Researcher: The target is an ASCH domain-containing protein from Campylobacterales: MFGKMKDKALTAGAKMAVNSKIKGYGEMLKLNLDSKNRCIEIEVMLDGEKETLEVTVERYELSEEDGKNFLKLHGIKTSRAWIDVVTASYLEGRAFEIPAEYVKMLKIVI

The starting minibinder has 67 residues: QDNESGLPGRARRVMRALIRTFEVLAPFLLVADNVKDPGEVARLSARLVPLVVAEEEKEEAEEAENN

Computed backbone of the complex, before any changes:
Amino acid sequence: MFGKMKDKALTAGAKMAVNSKIKGYGEMLKLNLDSKNRCIEIEVMLDGEKETLEVTVERYELSEEDGKNFLKLHGIKTSRAWIDVVTASYLEGRAFEIPAEYVKMLKIVI
Amino acid sequence: QDNESGLPGRARRVMRALIRTFEVLAPFLLVADNVKDPGEVARLSARLVPLVVAEEEKEEAEEAENN
């Protein structure tokens, strides 16, 4: 119950930020976050495509290495087979570094 | 239009969109992992939005000065 409330509290801001950053590529229509099980489901409509793309992440991982914070994604699946091939090559296990200024802001408030 | 139907360009565009998506989501996921109170999650998430949005303007300004 409590995990659902904080996940919903994140969703509006996260969608807004994503849509600002992918302007020119597409729009994220749905974001389903389950921070308890650390899984994600998104739906995006990419410019030039006829149908939405569904992307699921079976498990994400947050880590700290050498004073830096990273996100890694595992078990990425999409609703299109050719995109699955590309995501397996380029996104699976990729370390997404979280900018230090964001981490510093969060650690001070936490 | 078989010869240019965006095979490599389409894949690149899709990957760039997905990479940006998860780059943006990452700090929000960090909030969810470190903060228990939903009210504080909402507050911190709201503070992240303008920082993430402002970074696009910064990148554009740097490219404009490099001519």
């Amino acid at each position: 119950m409590f995990g659902k409330m904080k996940d919903k509290a994140l969703t509006a801001g996260a969608k807004m930020a994503v849509n600002s950053k992918i302007k020119g590529y597409g729009e994220m229509l749905k974001l389903n976050l389950d921070s308890k099980n650390r899984c994600i489901e998104i739906e995006v409509m990419l410019d030039g495509e006829k149908e939405t793309l569904e992307v699921t992440v079976e498990r994400y991982e947050l880590s700290e290495e050498d004073g830096k914070n990273f996100l890694k994604l595992h078990g990425i699946k999409t609703s299109r087979a050719w995109i699955d091939v590309v995501t397996a090559s380029y996104l699976e296990g990729r370390a997404f570094e979280i900018p230090a200024e964001y981490v510093k802001m969060l650690k001070i408030v936490i | 239009q078989d010869n240019e139907s965006g095979l490599p360009g389409r894949a690149r565009r899709v990957m760039r969109a997905l990479i940006r998506t998860f780059e943006v989501l990452a700090p929000f996921l960090l909030v969810a992992d470190n903060v228990k109170d939903p009210g504080e999650v909402a507050r911190l998430s709201a503070r992240l939005v303008p920082l993430v949005v402002a970074e696009e303007e910064k990148e554009e300004a740097e490219e404009a000065e490099n001519n």

What does the site look like?

Modeller: It is largely hydrophobic, with charged edges. The binder's first helix lays F22, L25 and L29 against target strand residues, including V57, L31 and L71. Its second helix meets the target's helices around A9, Y102 and M105. None of these binders has been made or tested; structures and binding effects alike are predictions.

Researcher: What does P27I do in the binder's first helix?

Modeller: It is expected to enhance affinity. Proline touches target I98 and Y102, whereas isoleucine keeps only Y102, so the benefit may come from removing a proline that strains the helix. Nearby contacts also shift, and binder E56 gains a salt bridge to target K21. This variant becomes the baseline.

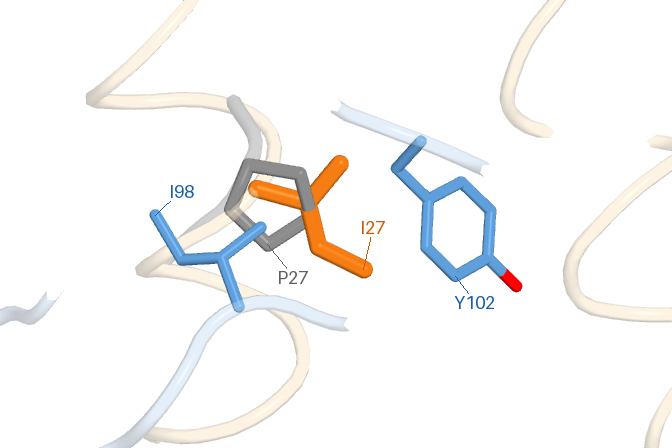
P27I beside target I98 and Y102, with the old side chain gray, the new one orange and target residues blue. In every panel, a dashed line is a polar contact in that particular model; the text goes by what most predictions agree on, which may be fewer bonds.

Researcher: How does R20K compare with that baseline?

Modeller: Predicted affinity is about the same. Lysine gives up arginine's hydrogen bond to the backbone of target K21, but rests against K21 and Y25. Either side chain puts a positive charge near that target lysine. R20 stays.

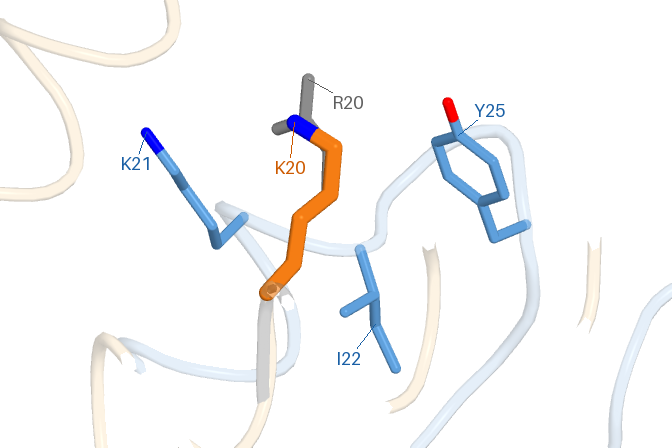
R20K with target K21, I22 and Y25.

Researcher: And L29E, further along that helix?

Modeller: The modelled interface holds steady. Leucine touches target L33, Y60 and L71; glutamate keeps only Y60 but hydrogen-bonds to it, perhaps offsetting the lost hydrophobic contact. The baseline keeps leucine.

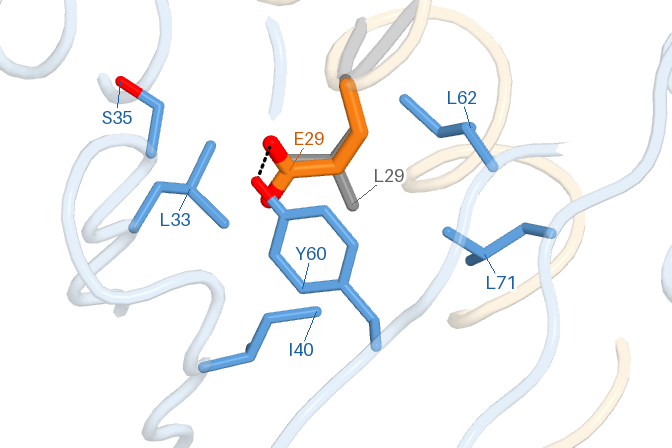
L29E among target L33, Y60 and L71.

Researcher: What about L51K in the second helix?

Modeller: There is no predicted gain or loss. Leucine only grazes target Y102 and M105. Lysine lies more fully against them, but to no evident benefit, and is not kept.

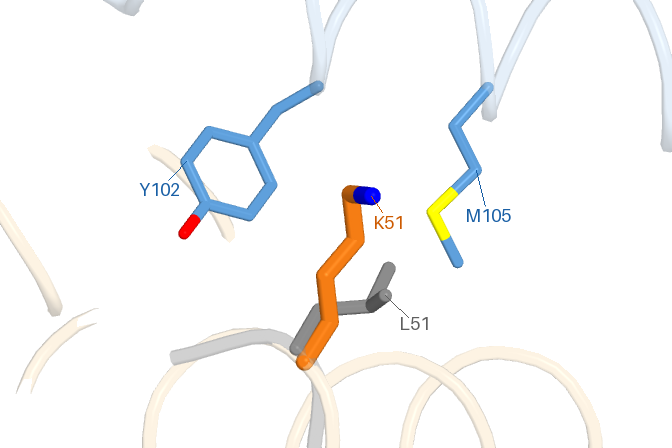
L51K near target Y102 and M105.

Researcher: Back in the first helix, what happens with I19E?

Modeller: Expected affinity hardly moves, so I19 remains. Glutamate loses isoleucine's contacts with target L91 and F96 while forming a salt bridge to R94, apparently an even trade.

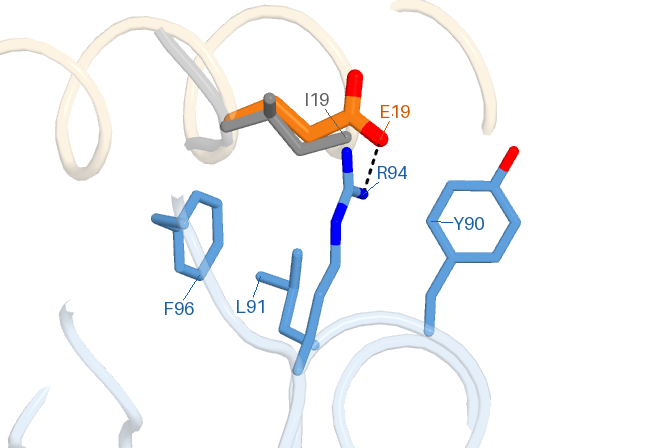
I19E facing target L91, R94 and F96.

Researcher: And R13L, near that helix's start?

Modeller: The modelled interface neither improves nor deteriorates. A hydrogen bond to the backbone of target G24 gives way to nonpolar contact with Y25, suggesting this edge accepts either chemistry. Arginine stays.

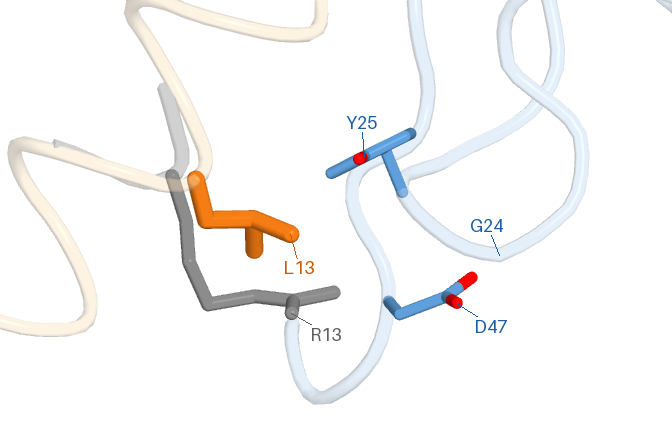
R13L beside target G24, Y25 and D47.

Researcher: What does the charge reversal D33K do?

Modeller: It leaves predicted affinity essentially unchanged and is set aside. At the first helix's far end, lysine still touches target L62 but loses aspartate's salt bridge to R38. That bridge therefore seems dispensable.

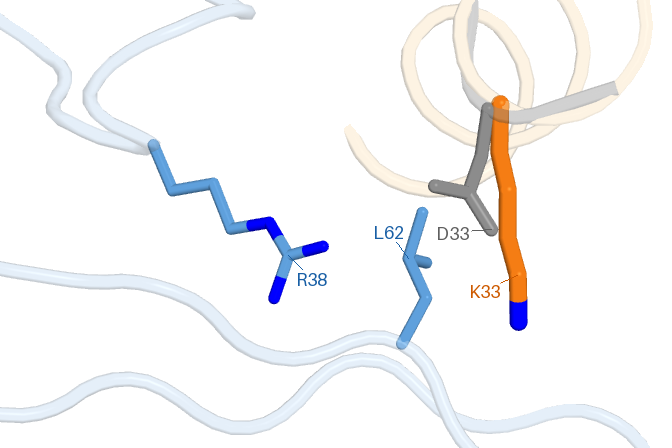
D33K with target R38 and L62.

Researcher: How about F22M+L48W, one mutation in each helix?

Modeller: The pair is expected to reduce affinity. Methionine keeps target L73 and F96 but loses V57. Tryptophan adds target L106 to leucine's Y102 and M105, while binder V31 loses touch with L106. An underfilled pocket or crowding between the helices could be responsible, but neither mutation is isolated. Both are dropped.

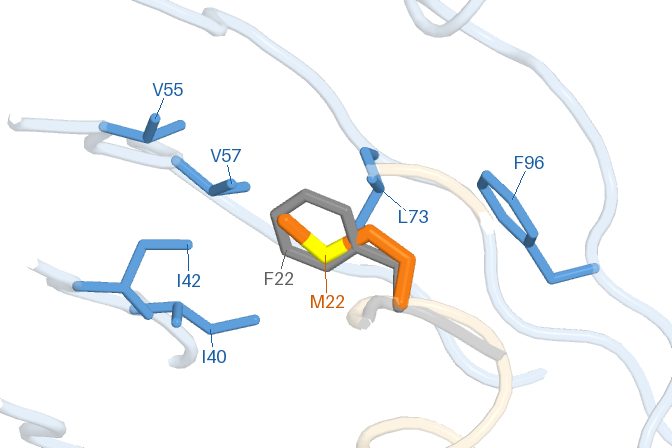
F22M among target V57, L73 and F96.

Researcher: What comes of V24T, midway along the first helix?

Modeller: It is neutral in the predictions. Threonine has nearly valine's shape and meets the same target residues, A17, V18 and K21, which probably explains the tolerance. Valine stays.

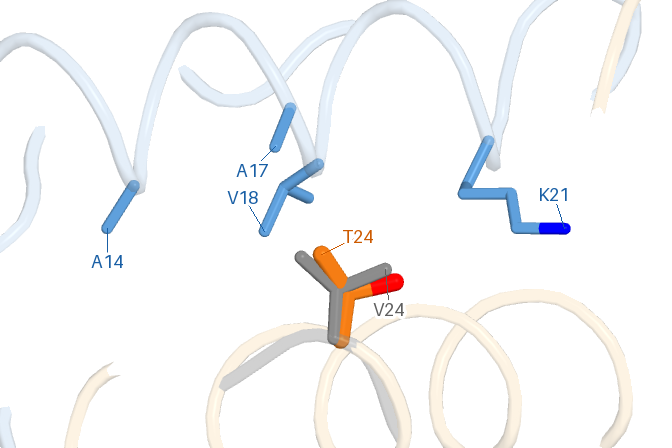
V24T against target A17, V18 and K21.

Researcher: And two aromatics together, I27F+D33W?

Modeller: Predicted affinity stays level with the baseline. Phenylalanine reaches target I98 and L106 as well as Y102, while tryptophan keeps L62 without the R38 salt bridge. Binder F22 and E23 lose contact with target F96, so the changes may cancel. Neither mutation carries forward.

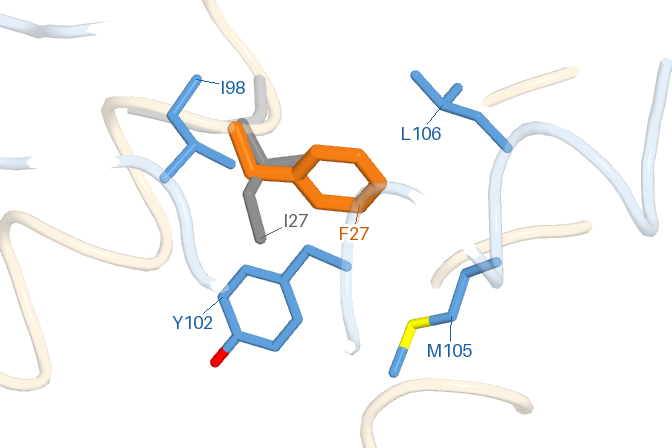
I27F with target I98, Y102 and L106.

Researcher: What about D33Y+L44R?

Modeller: No appreciable change in affinity is expected. Tyrosine loses the salt bridge and only brushes target R38 and L62. On the second helix, arginine keeps leucine's contact with target V109 and hydrogen-bonds to the backbone of V109 and I110. Binder I19 and F22 shed contacts, possibly offsetting those bonds. The baseline stands.

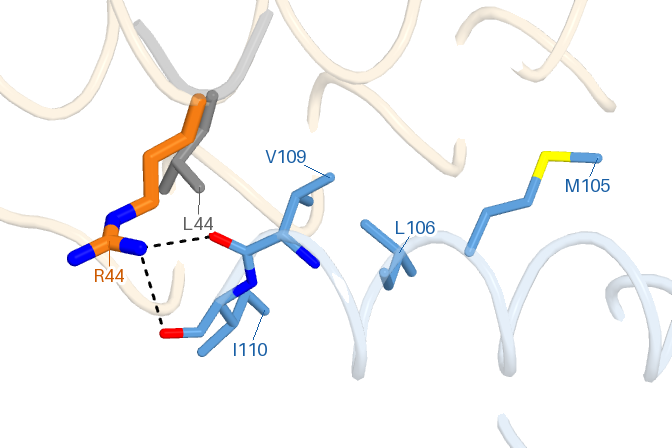
L44R near target V109 and I110.

Researcher: How does K36D+E56Q fare?

Modeller: The modelled interface improves. In the binder's connecting loop, K36 scarcely reaches target K6, whereas aspartate forms a salt bridge with it. On the second helix, glutamine loses glutamate's salt bridge to target K21 but stays in contact, and binder R20 no longer holds its charge close to K21. Better charge matching is plausible, though the credit cannot be divided. Both mutations join P27I in the baseline.

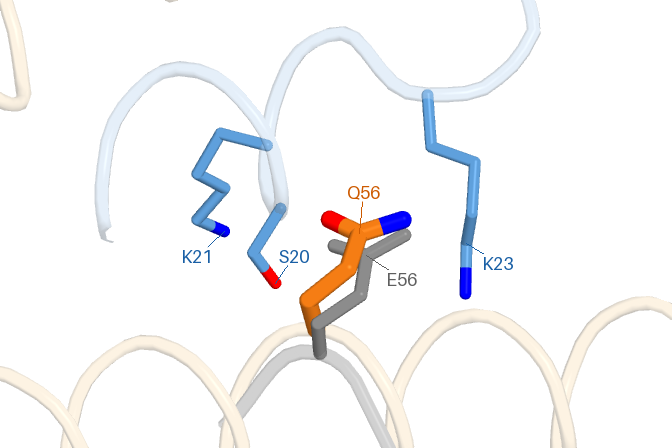
E56Q beside target S20, K21 and K23.

Researcher: What does L48K do on that background?

Modeller: It brings a large predicted loss. Leucine lies against target Y102 and M105; lysine leaves both for V109, and binder D36 loses its bridge to target K6. A charge probably suits this hydrophobic patch poorly, with effects reaching the loop. It is discarded.

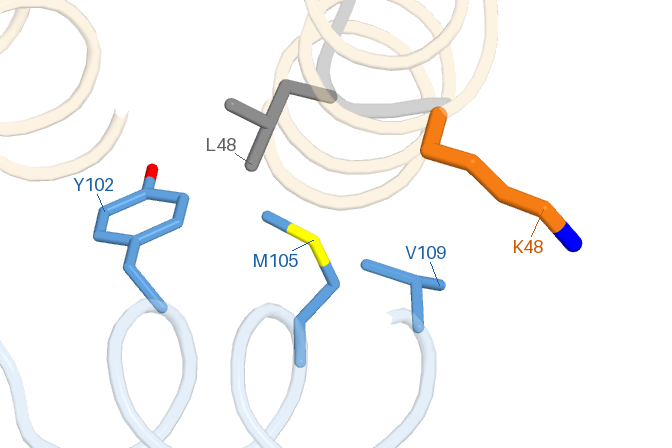
L48K with target Y102, M105 and V109.

Researcher: And A32W, near the end of the first helix?

Modeller: The modelled interface deteriorates sharply. Tryptophan retains alanine's backbone hydrogen bond to target K6, presses against K6, L10 and S35, and hydrogen-bonds to S35. Those added contacts do not explain the loss, though the ring may be too bulky here. Alanine stays.

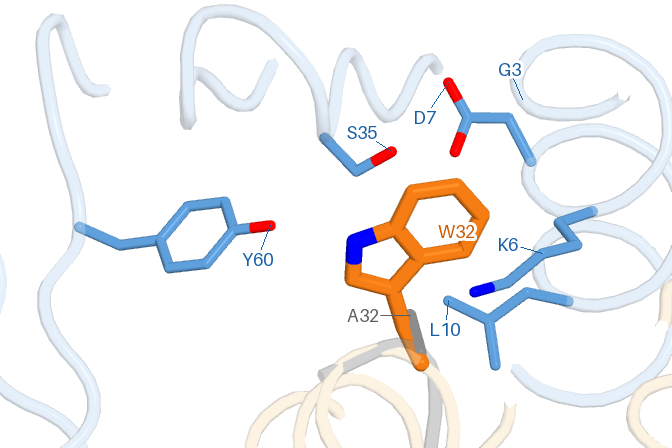
A32W among target K6, L10 and S35.

Researcher: What about L48I?

Modeller: That is a predicted gain, and it enters the baseline. Isoleucine keeps target Y102 and loses M105, while binder L51 settles against Y102. Its branched shape may seat the helix better while keeping the position compact and nonpolar, although the contacts alone do not establish that.

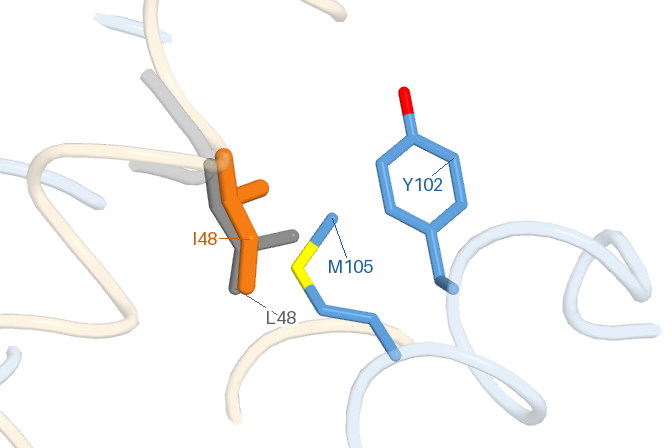
L48I beside target Y102 and M105.

Researcher: And R16L+S45L?

Modeller: Together they are expected to reduce affinity, so neither is kept. In the first helix, L16 still touches target Y25 but lacks arginine's hydrogen bond to it. In the second, L45 meets target L10, which serine only skims, while binder V41 loses target A9. Either the missing bond or the added bulk could be the cause.

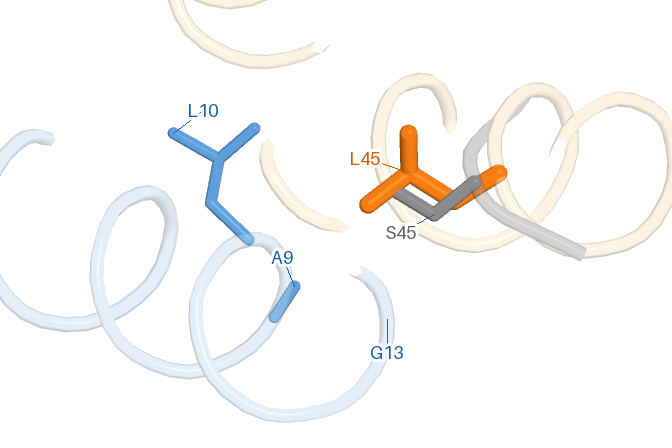
S45L near target A9, L10 and G13.

Researcher: Which design comes out best overall?

Modeller: P27I+K36D+L48I+E56Q, with a large predicted gain over the start and a confidently modelled interface: QDNESGLPGRARRVMRALIRTFEVLAIFLLVADNVDDPGEVARLSARIVPLVVAEQEKEEAEEAENN

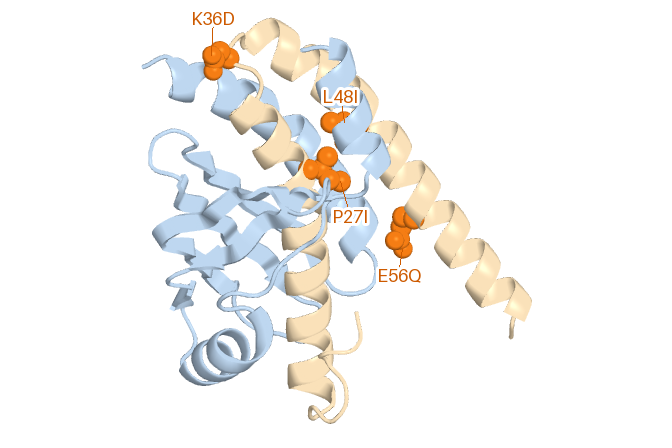
The final complex, with the target pale blue, the binder pale orange and side chains that differ from the start as orange spheres.

Researcher: So what does this target want from a binder?

Modeller: The predictions favor a hydrophobic first-helix face, with binder F22, L25 and L29 against the target's strands and F28 against its helix around L10. Beside target Y102, they favor isoleucine over proline at binder position 27, and a medium-sized nonpolar residue, preferably isoleucine, at 48. At the rim, the best model pairs binder D36 with target K6, binder Q56 with target K21, and binder R16 with target Y25.

Binder positions 13, 19, 20, 24, 29, 33 and 51 tolerate the single mutations tried, so an extra contact or salt bridge need not mean a predicted gain. The predictions argue most strongly against lysine at 48 and tryptophan at 32, and also against the pairs F22M+L48W and R16L+S45L.